# Redesigning a minibinder against an N-acetyltransferase

The target was an N-acetyltransferase from Alphaproteobacteria.

Target sequence: MGKSKGEPANRHPWGSVRDNPEFSRFELDIDGETALAYYRIDNDVMVFTSTQTPPKLRGQGVASELIRNALEFARARGLKVQGDCAFVADYVEKHPEYQDLLP

Starting binder: QREITEREFDRFVDDRQRWLDDIRRGRYRDEGREQLRIFRLIRRRLGDDLAGAEDDEEFLERLRRLRRRGRVRFAR

Backbone model:
Amino acid sequence: MGKSKGEPANRHPWGSVRDNPEFSRFELDIDGETALAYYRIDNDVMVFTSTQTPPKLRGQGVASELIRNALEFARARGLKVQGDCAFVADYVEKHPEYQDLLP
Amino acid sequence: QREITEREFDRFVDDRQRWLDDIRRGRYRDEGREQLRIFRLIRRRLGDDLAGAEDDEEFLERLRRLRRRGRVRFAR
Repeated sequence: MGKSKGEPANRHPWGSVRDNPEFSRFELDIDGETALAYYRIDNDVMVFTSTQTPPKLRGQGVASELIRNALEFARARGLKVQGDCAFVADYVEKHPEYQDLLP
Repeated sequence: QREITEREFDRFVDDRQRWLDDIRRGRYRDEGREQLRIFRLIRRRLGDDLAGAEDDEEFLERLRRLRRRGRVRFAR
């Protein structure tokens, strides 16, 4: 049964985004690489301080998937969010559904 | 709102790179109020040119390119 020609070939080869509080980061494993979103928590605000996408994973929506899930984790925990790194700051500006999380 | 000087911009790029290198080595530290202030000024002034960076290294690469091409306007 052939793969659909109109669908991305690797729609779900990605692992799940997980919170790693020991290292204060979210992690997403893809093809032996890991995309990372570091944070700190200040007074119930999750502050995203750094995003690190392995170069081979750029241009595939990996950073967007990582941050989308990280913001949903913050919402589920009742945290506000702040983007002190470029990707997250830009992401929240472009996605109005997360702007209610800004302090 | 104050504009950014050439010295502030160049110091920011160097300090941000060092900070990223420390994080990658497991030496997390807060980025500091001045670095955050300049970061926010840069995003406000150059956001359209920096859009689409998917990580901090790419963000710095784009900043360095804009600097080299004379695309950053500085205060005195």

All structures and binding effects described here were computed, not measured in a laboratory.

## Y to Q at position 28

The binder's loop residue Y28 hydrogen-bonded to target R40. With glutamine there, the variant was predicted to come out ahead of the starting design, and it became the reference, the design to build on and compare against. Q28 hydrogen-bonded to target T49 and the backbone of Y39, suggesting that a slim amide suited these polar groups better than a ring.

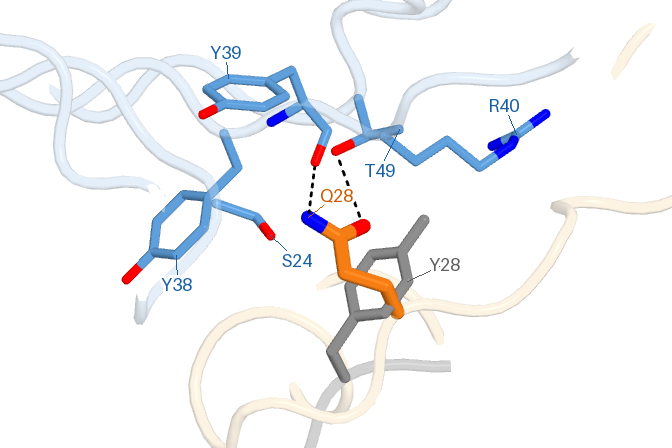
Y to Q at position 28, with the old side chain gray, the new one orange, and target residues including Y39, R40 and T49 blue. Each close-up shows one of several predicted models, with close polar atoms joined by dashes; the description keeps to bonds found in a majority of the models.

## I to M at position 23, E to K at position 31, D to E at position 56

Binder I23 lay against target Y38, T49 and S50, binder E31 paired with target R40, and binder D56 hydrogen-bonded to target S50 and T51. With all three replaced, predicted affinity held about steady, and the reference stayed. M23 kept only target Y38, K31 bonded to the target backbone at T49 and D84, and E56 reached target C85 and A86. Gains and losses may have cancelled.

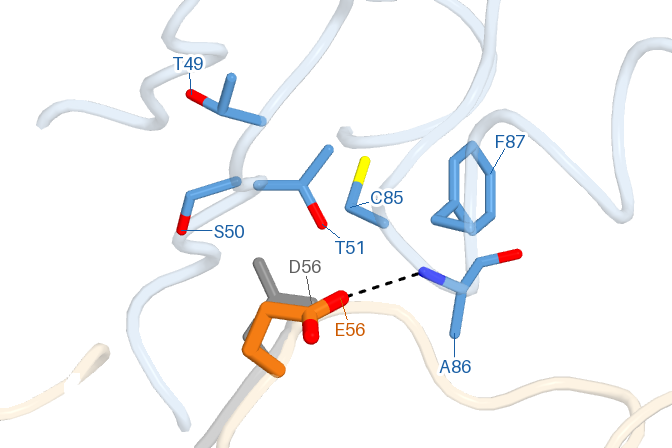
D to E at position 56, with target S50, T51, C85 and A86.

## D to N at position 55

In a binder loop, D55 formed a salt bridge with target R58 and contacted Q52 and T53. The computed effect of asparagine was strongly unfavorable. N55 only grazed these residues. Since the two side chains are similar in shape, the lost charge was the likely cause.

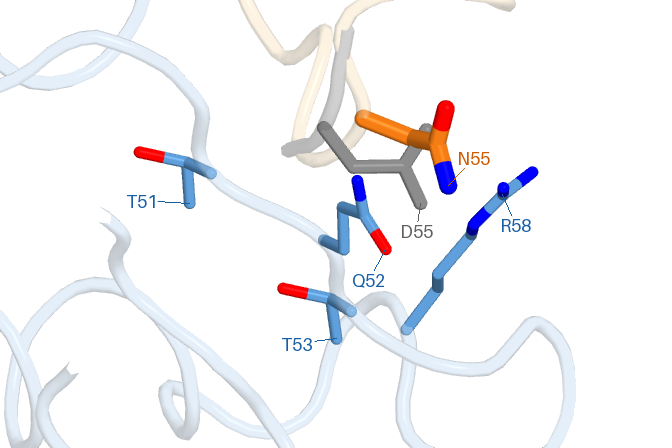
D to N at position 55, with target Q52, T53 and R58.

## Q to R at position 28

Binder Q28 hydrogen-bonded to target Y39 and T49. The arginine variant was predicted to bind less strongly. R28 lost those bonds, perhaps because a long, positive side chain sat poorly beside target R40.

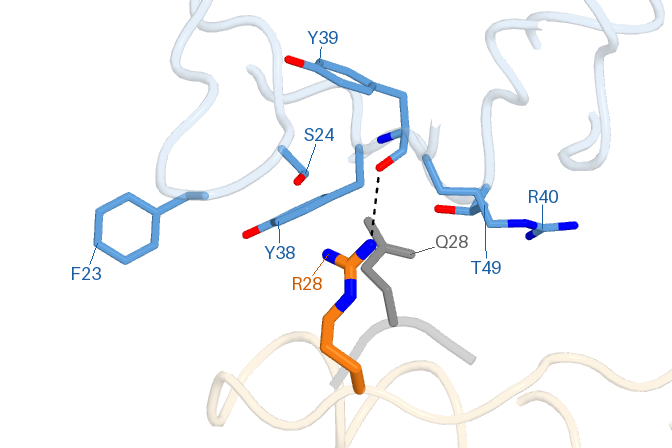
Q to R at position 28, with target Y39, R40 and T49.

## F to V at position 59

F59, in the binder's third helix, rested on target A86. The valine variant lost much of its modelled affinity. V59 scarcely reached that alanine and was probably too short to bury its nonpolar surface.

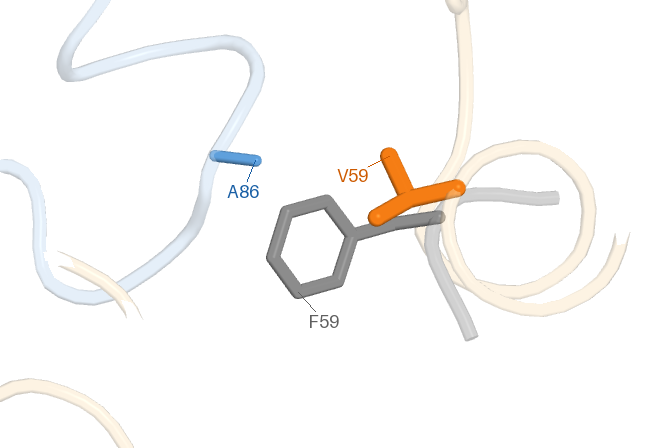
F to V at position 59, with target A86.

## Q to W at position 28, E to Y at position 54, F to W at position 59

Binder Q28 bonded to target Y39 and T49, binder E54 contacted target T53, R58, G59 and A63, and binder F59 covered target A86. In this variant, interaction was predicted to be heavily disfavored. W28 lost the glutamine's hydrogen bonds and Y54 lost the bond to the target's G59 backbone, while W59 kept its packing. The missing bonds may explain the drop, but no single replacement could be blamed.

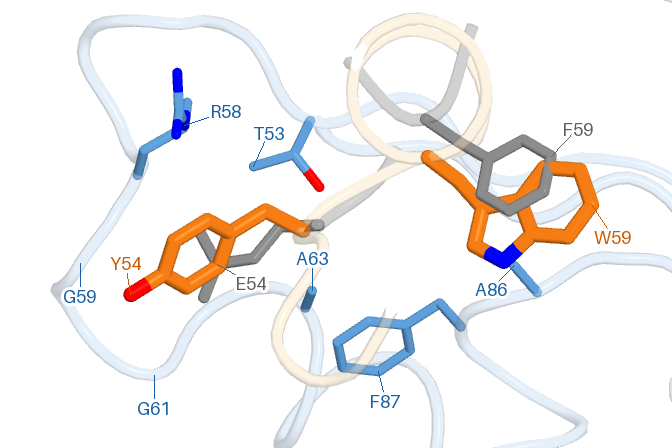
E to Y at position 54 and F to W at position 59, with target T53, R58, G59 and A86.

## R to V at position 16

R16, in the binder's first helix, hydrogen-bonded to the backbone of target D84. Valine put the variant far behind the reference in predicted binding. V16 made no lasting contact, presumably lacking both the reach and the side-chain hydrogen-bond donors.

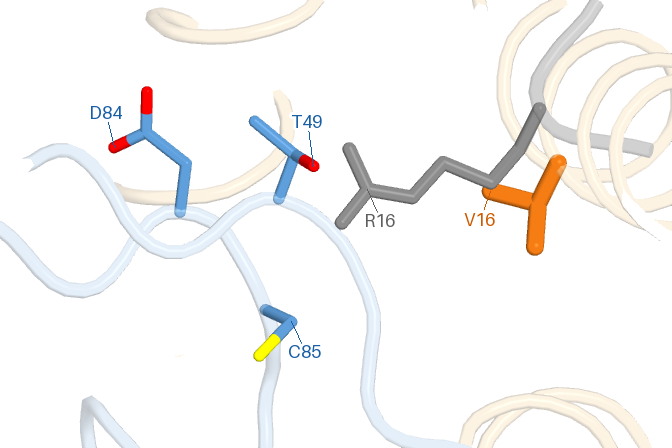
R to V at position 16, with target T49, D84 and C85.

## D to K at position 30

The binder's loop residue D30 formed a salt bridge with target R40. When its charge was reversed, predicted affinity rose, and this variant became the reference. K30 lay along target R40 and paired with target D42. Lysine's long carbon chain probably allowed it to pack against the arginine while carrying its charge to the acid.

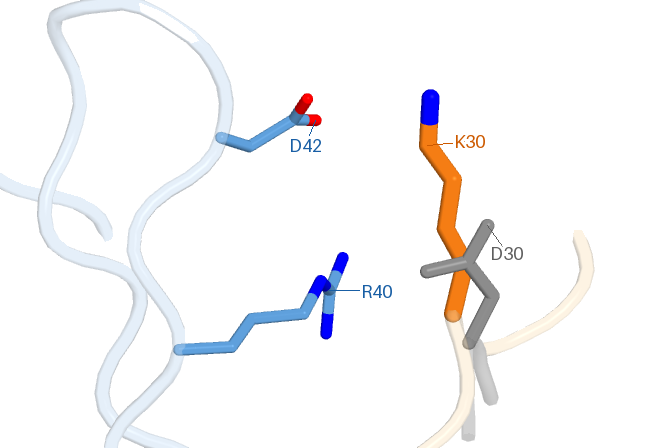
D to K at position 30, with target R40 and D42.

## A to E at position 53

The binder's loop residue A53 only brushed target F87. Glutamate had a strongly unfavorable effect on computed binding. E53 made equally little contact, and binder D55 stopped packing against target Q52. These small changes did not explain so large a loss.

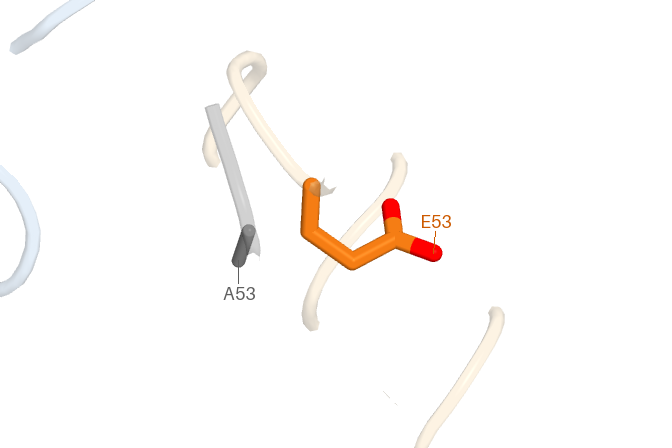
A to E at position 53, with no target residue near enough to draw.

## K to I at position 30, R to D at position 43, E to W at position 54

Binder K30 paired with target D42, binder R43 in the second helix paired with target D90 and E93, and binder E54 bonded to target T53 and G59. The variant was expected to bind far less strongly. It could not be placed reliably on the target, so its contacts were unknown. Repulsion between D43 and the target's acids was one plausible contributor.

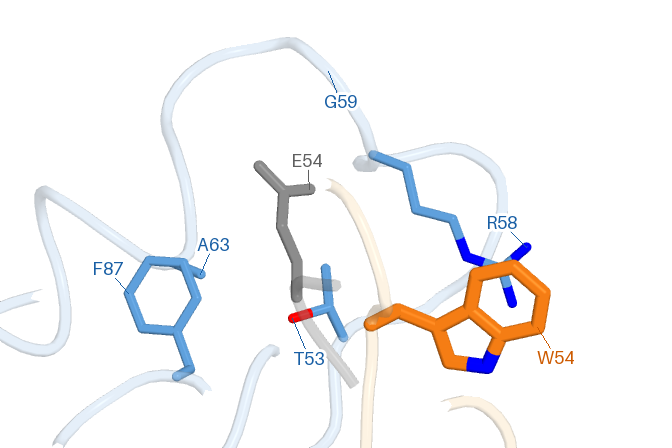
E to W at position 54, with target T53, G59, A63 and F87.

## E to G at position 3

E3, near the binder's N-terminus, had no persistent target contact. The glycine variant roughly kept its predicted affinity and was not carried forward. G3 also stayed out of the interface, which likely explained the tolerance.

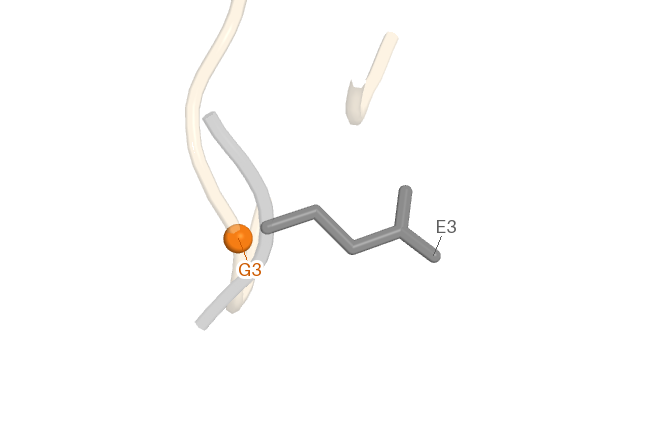
E to G at position 3, with no target residue near enough to draw.

## D to A at position 56

D56, in the binder's third helix, hydrogen-bonded to target S50 and T51. With alanine, the modelled interaction was strongly disfavored. A56 retained only the backbone-to-backbone bond with target T51, suggesting that the side chain's polar contacts and packing had been important.

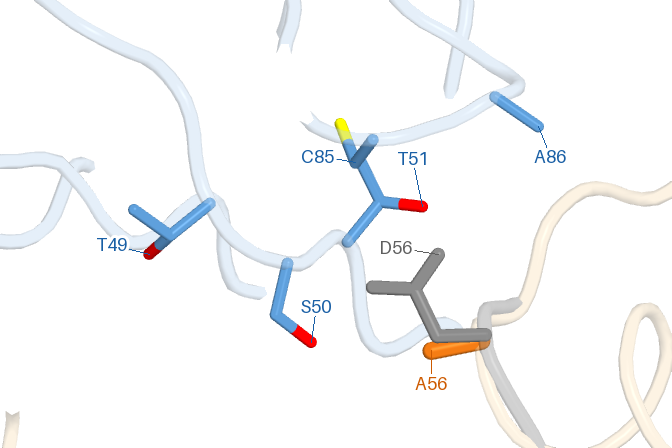
D to A at position 56, with target S50 and T51.

## Q to G at position 28, R to M at position 43, E to D at position 54

Binder Q28 bonded to target Y39 and T49, binder R43 to target D90 and E93, and binder E54 to target T53 and G59. The variant was predicted to finish far behind the reference. G28 lost contact, and M43 touched target A86 but made no salt bridges, whereas D54 preserved the glutamate's hydrogen bonds. The losses at positions 28 and 43 seemed the likelier causes, though neither replacement was tested alone.

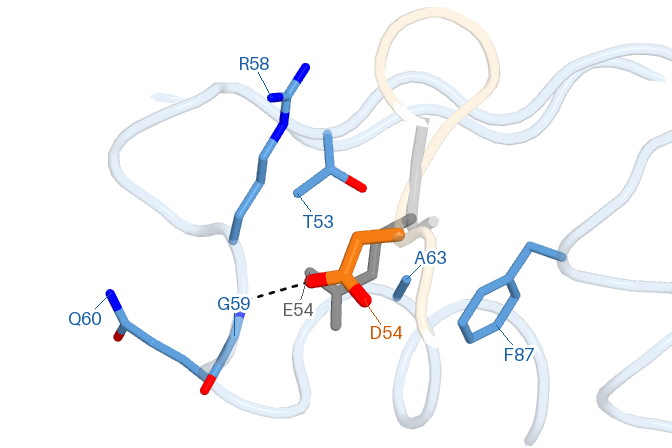
E to D at position 54, with target T53, R58, G59 and A63.

## R to K at position 16

Binder R16 still bonded to the backbone of target D84. On replacement with lysine, predicted affinity fell sharply. K16 merely skimmed target T49 and D84. Since valine had also fared badly, the position apparently needed arginine's reach and hydrogen-bonding geometry, with positive charge alone insufficient.

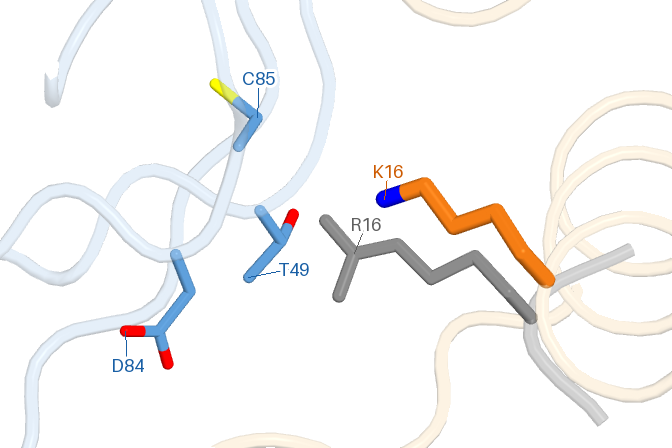
R to K at position 16, with target T49, D84 and C85.

## F to K at position 59

The ring of binder F59 covered target A86. The predicted effect of lysine was severely unfavorable. No dependable arrangement of the complex emerged, so contacts could not explain the result. Together with valine, it suggested a need for nonpolar bulk here.

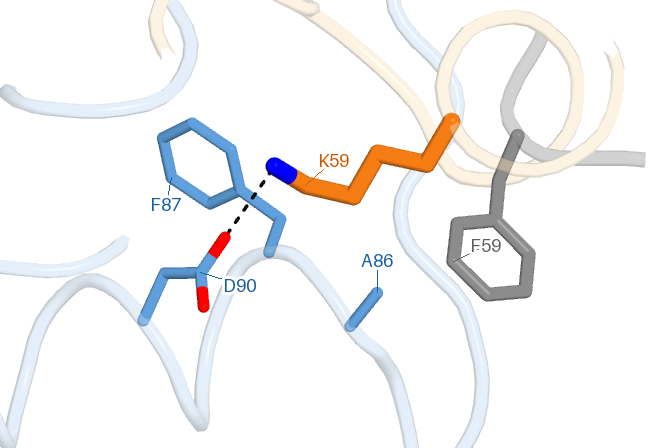
F to K at position 59, with target A86, F87 and D90.

## E to M at position 31, L to R at position 36, F to W at position 59

Target D84 sat near the like charge of the binder's loop residue E31 and touched L36 of the binder's second helix, while binder F59 lay on target A86. The variant was predicted to bind more strongly and became the reference. M31 packed against target D84, R36 formed a salt bridge with it, and W59 stayed on target A86. Better charge matching around that aspartate was a likely reason, although the replacements' separate contributions were unknown.

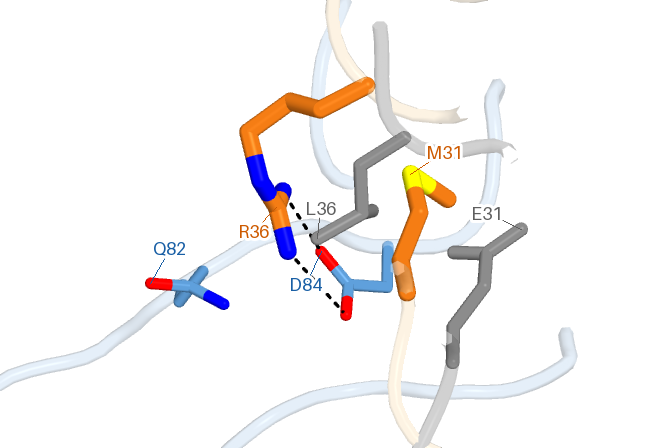
L to R at position 36 and E to M at position 31, with target Q82 and D84.

## K to F at position 30, E to I at position 54, W to F at position 59

Binder K30 now contacted only target R40, binder E54 bonded to target T53 and G59, and binder W59 covered target A86. The variant lost a great deal of predicted affinity. F30 spread over target R40, D42 and V47, and F59 kept its packing. I54 shifted its backbone bond to target T51 and lost the bond to G59. That loss may have mattered, but it was not isolated.

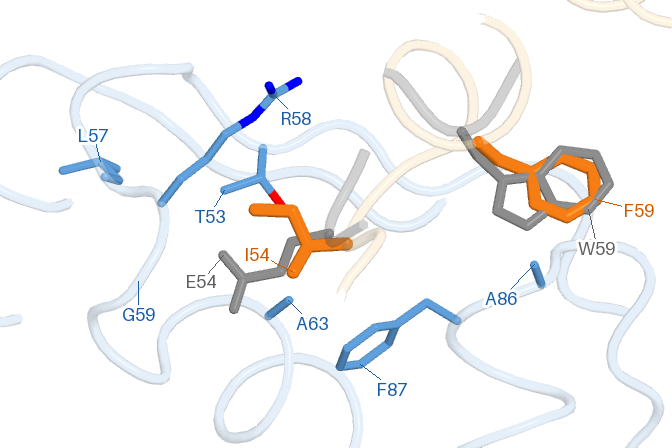
E to I at position 54 and W to F at position 59, with target T53, R58, G59, A86 and F87.

## The final design

The overall best design carried Y to Q at position 28, D to K at position 30, E to M at position 31, L to R at position 36 and F to W at position 59. It was predicted to bind far better than the start, with a confidently modelled interface.

Final binder: QREITEREFDRFVDDRQRWLDDIRRGRQRKMGREQRRIFRLIRRRLGDDLAGAEDDEEWLERLRRLRRRGRVRFAR

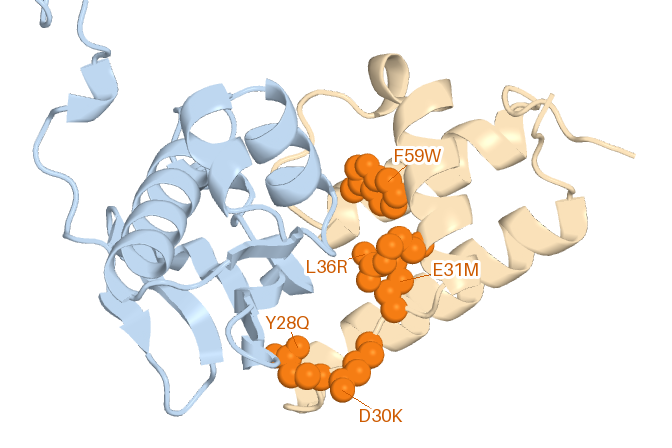
The final complex, with the target pale blue, the binder pale orange and the replaced side chains as orange spheres.

## What this target wanted from a binder

The predictions favored keeping specific polar anchors: arginine at binder position 16 for the target's D84 backbone, aspartate at 55 for target R58, and an acid at 56 beside target S50 and T51. At 59 they favored a large aromatic ring over target A86, with no clear choice between phenylalanine and tryptophan.

Glutamine at 28, facing target Y39 and T49, and lysine at 30, beside target R40, each improved predicted binding alone. Evidence from combined replacements was less direct, but supported methionine at 31 and arginine at 36 around target D84, arginine at 43 opposite target D90 and E93, and glutamate at 54 reaching the target's G59 backbone. Binder W19, I23 and F39 supplied nonpolar packing, though none was varied alone.

The predictions argued against shrinking or neutralizing the anchors, arginine at 28, glutamate at 53, and a small or charged residue at 59. Even the seemingly conservative R to K at position 16 and D to N at position 55 carried large predicted costs.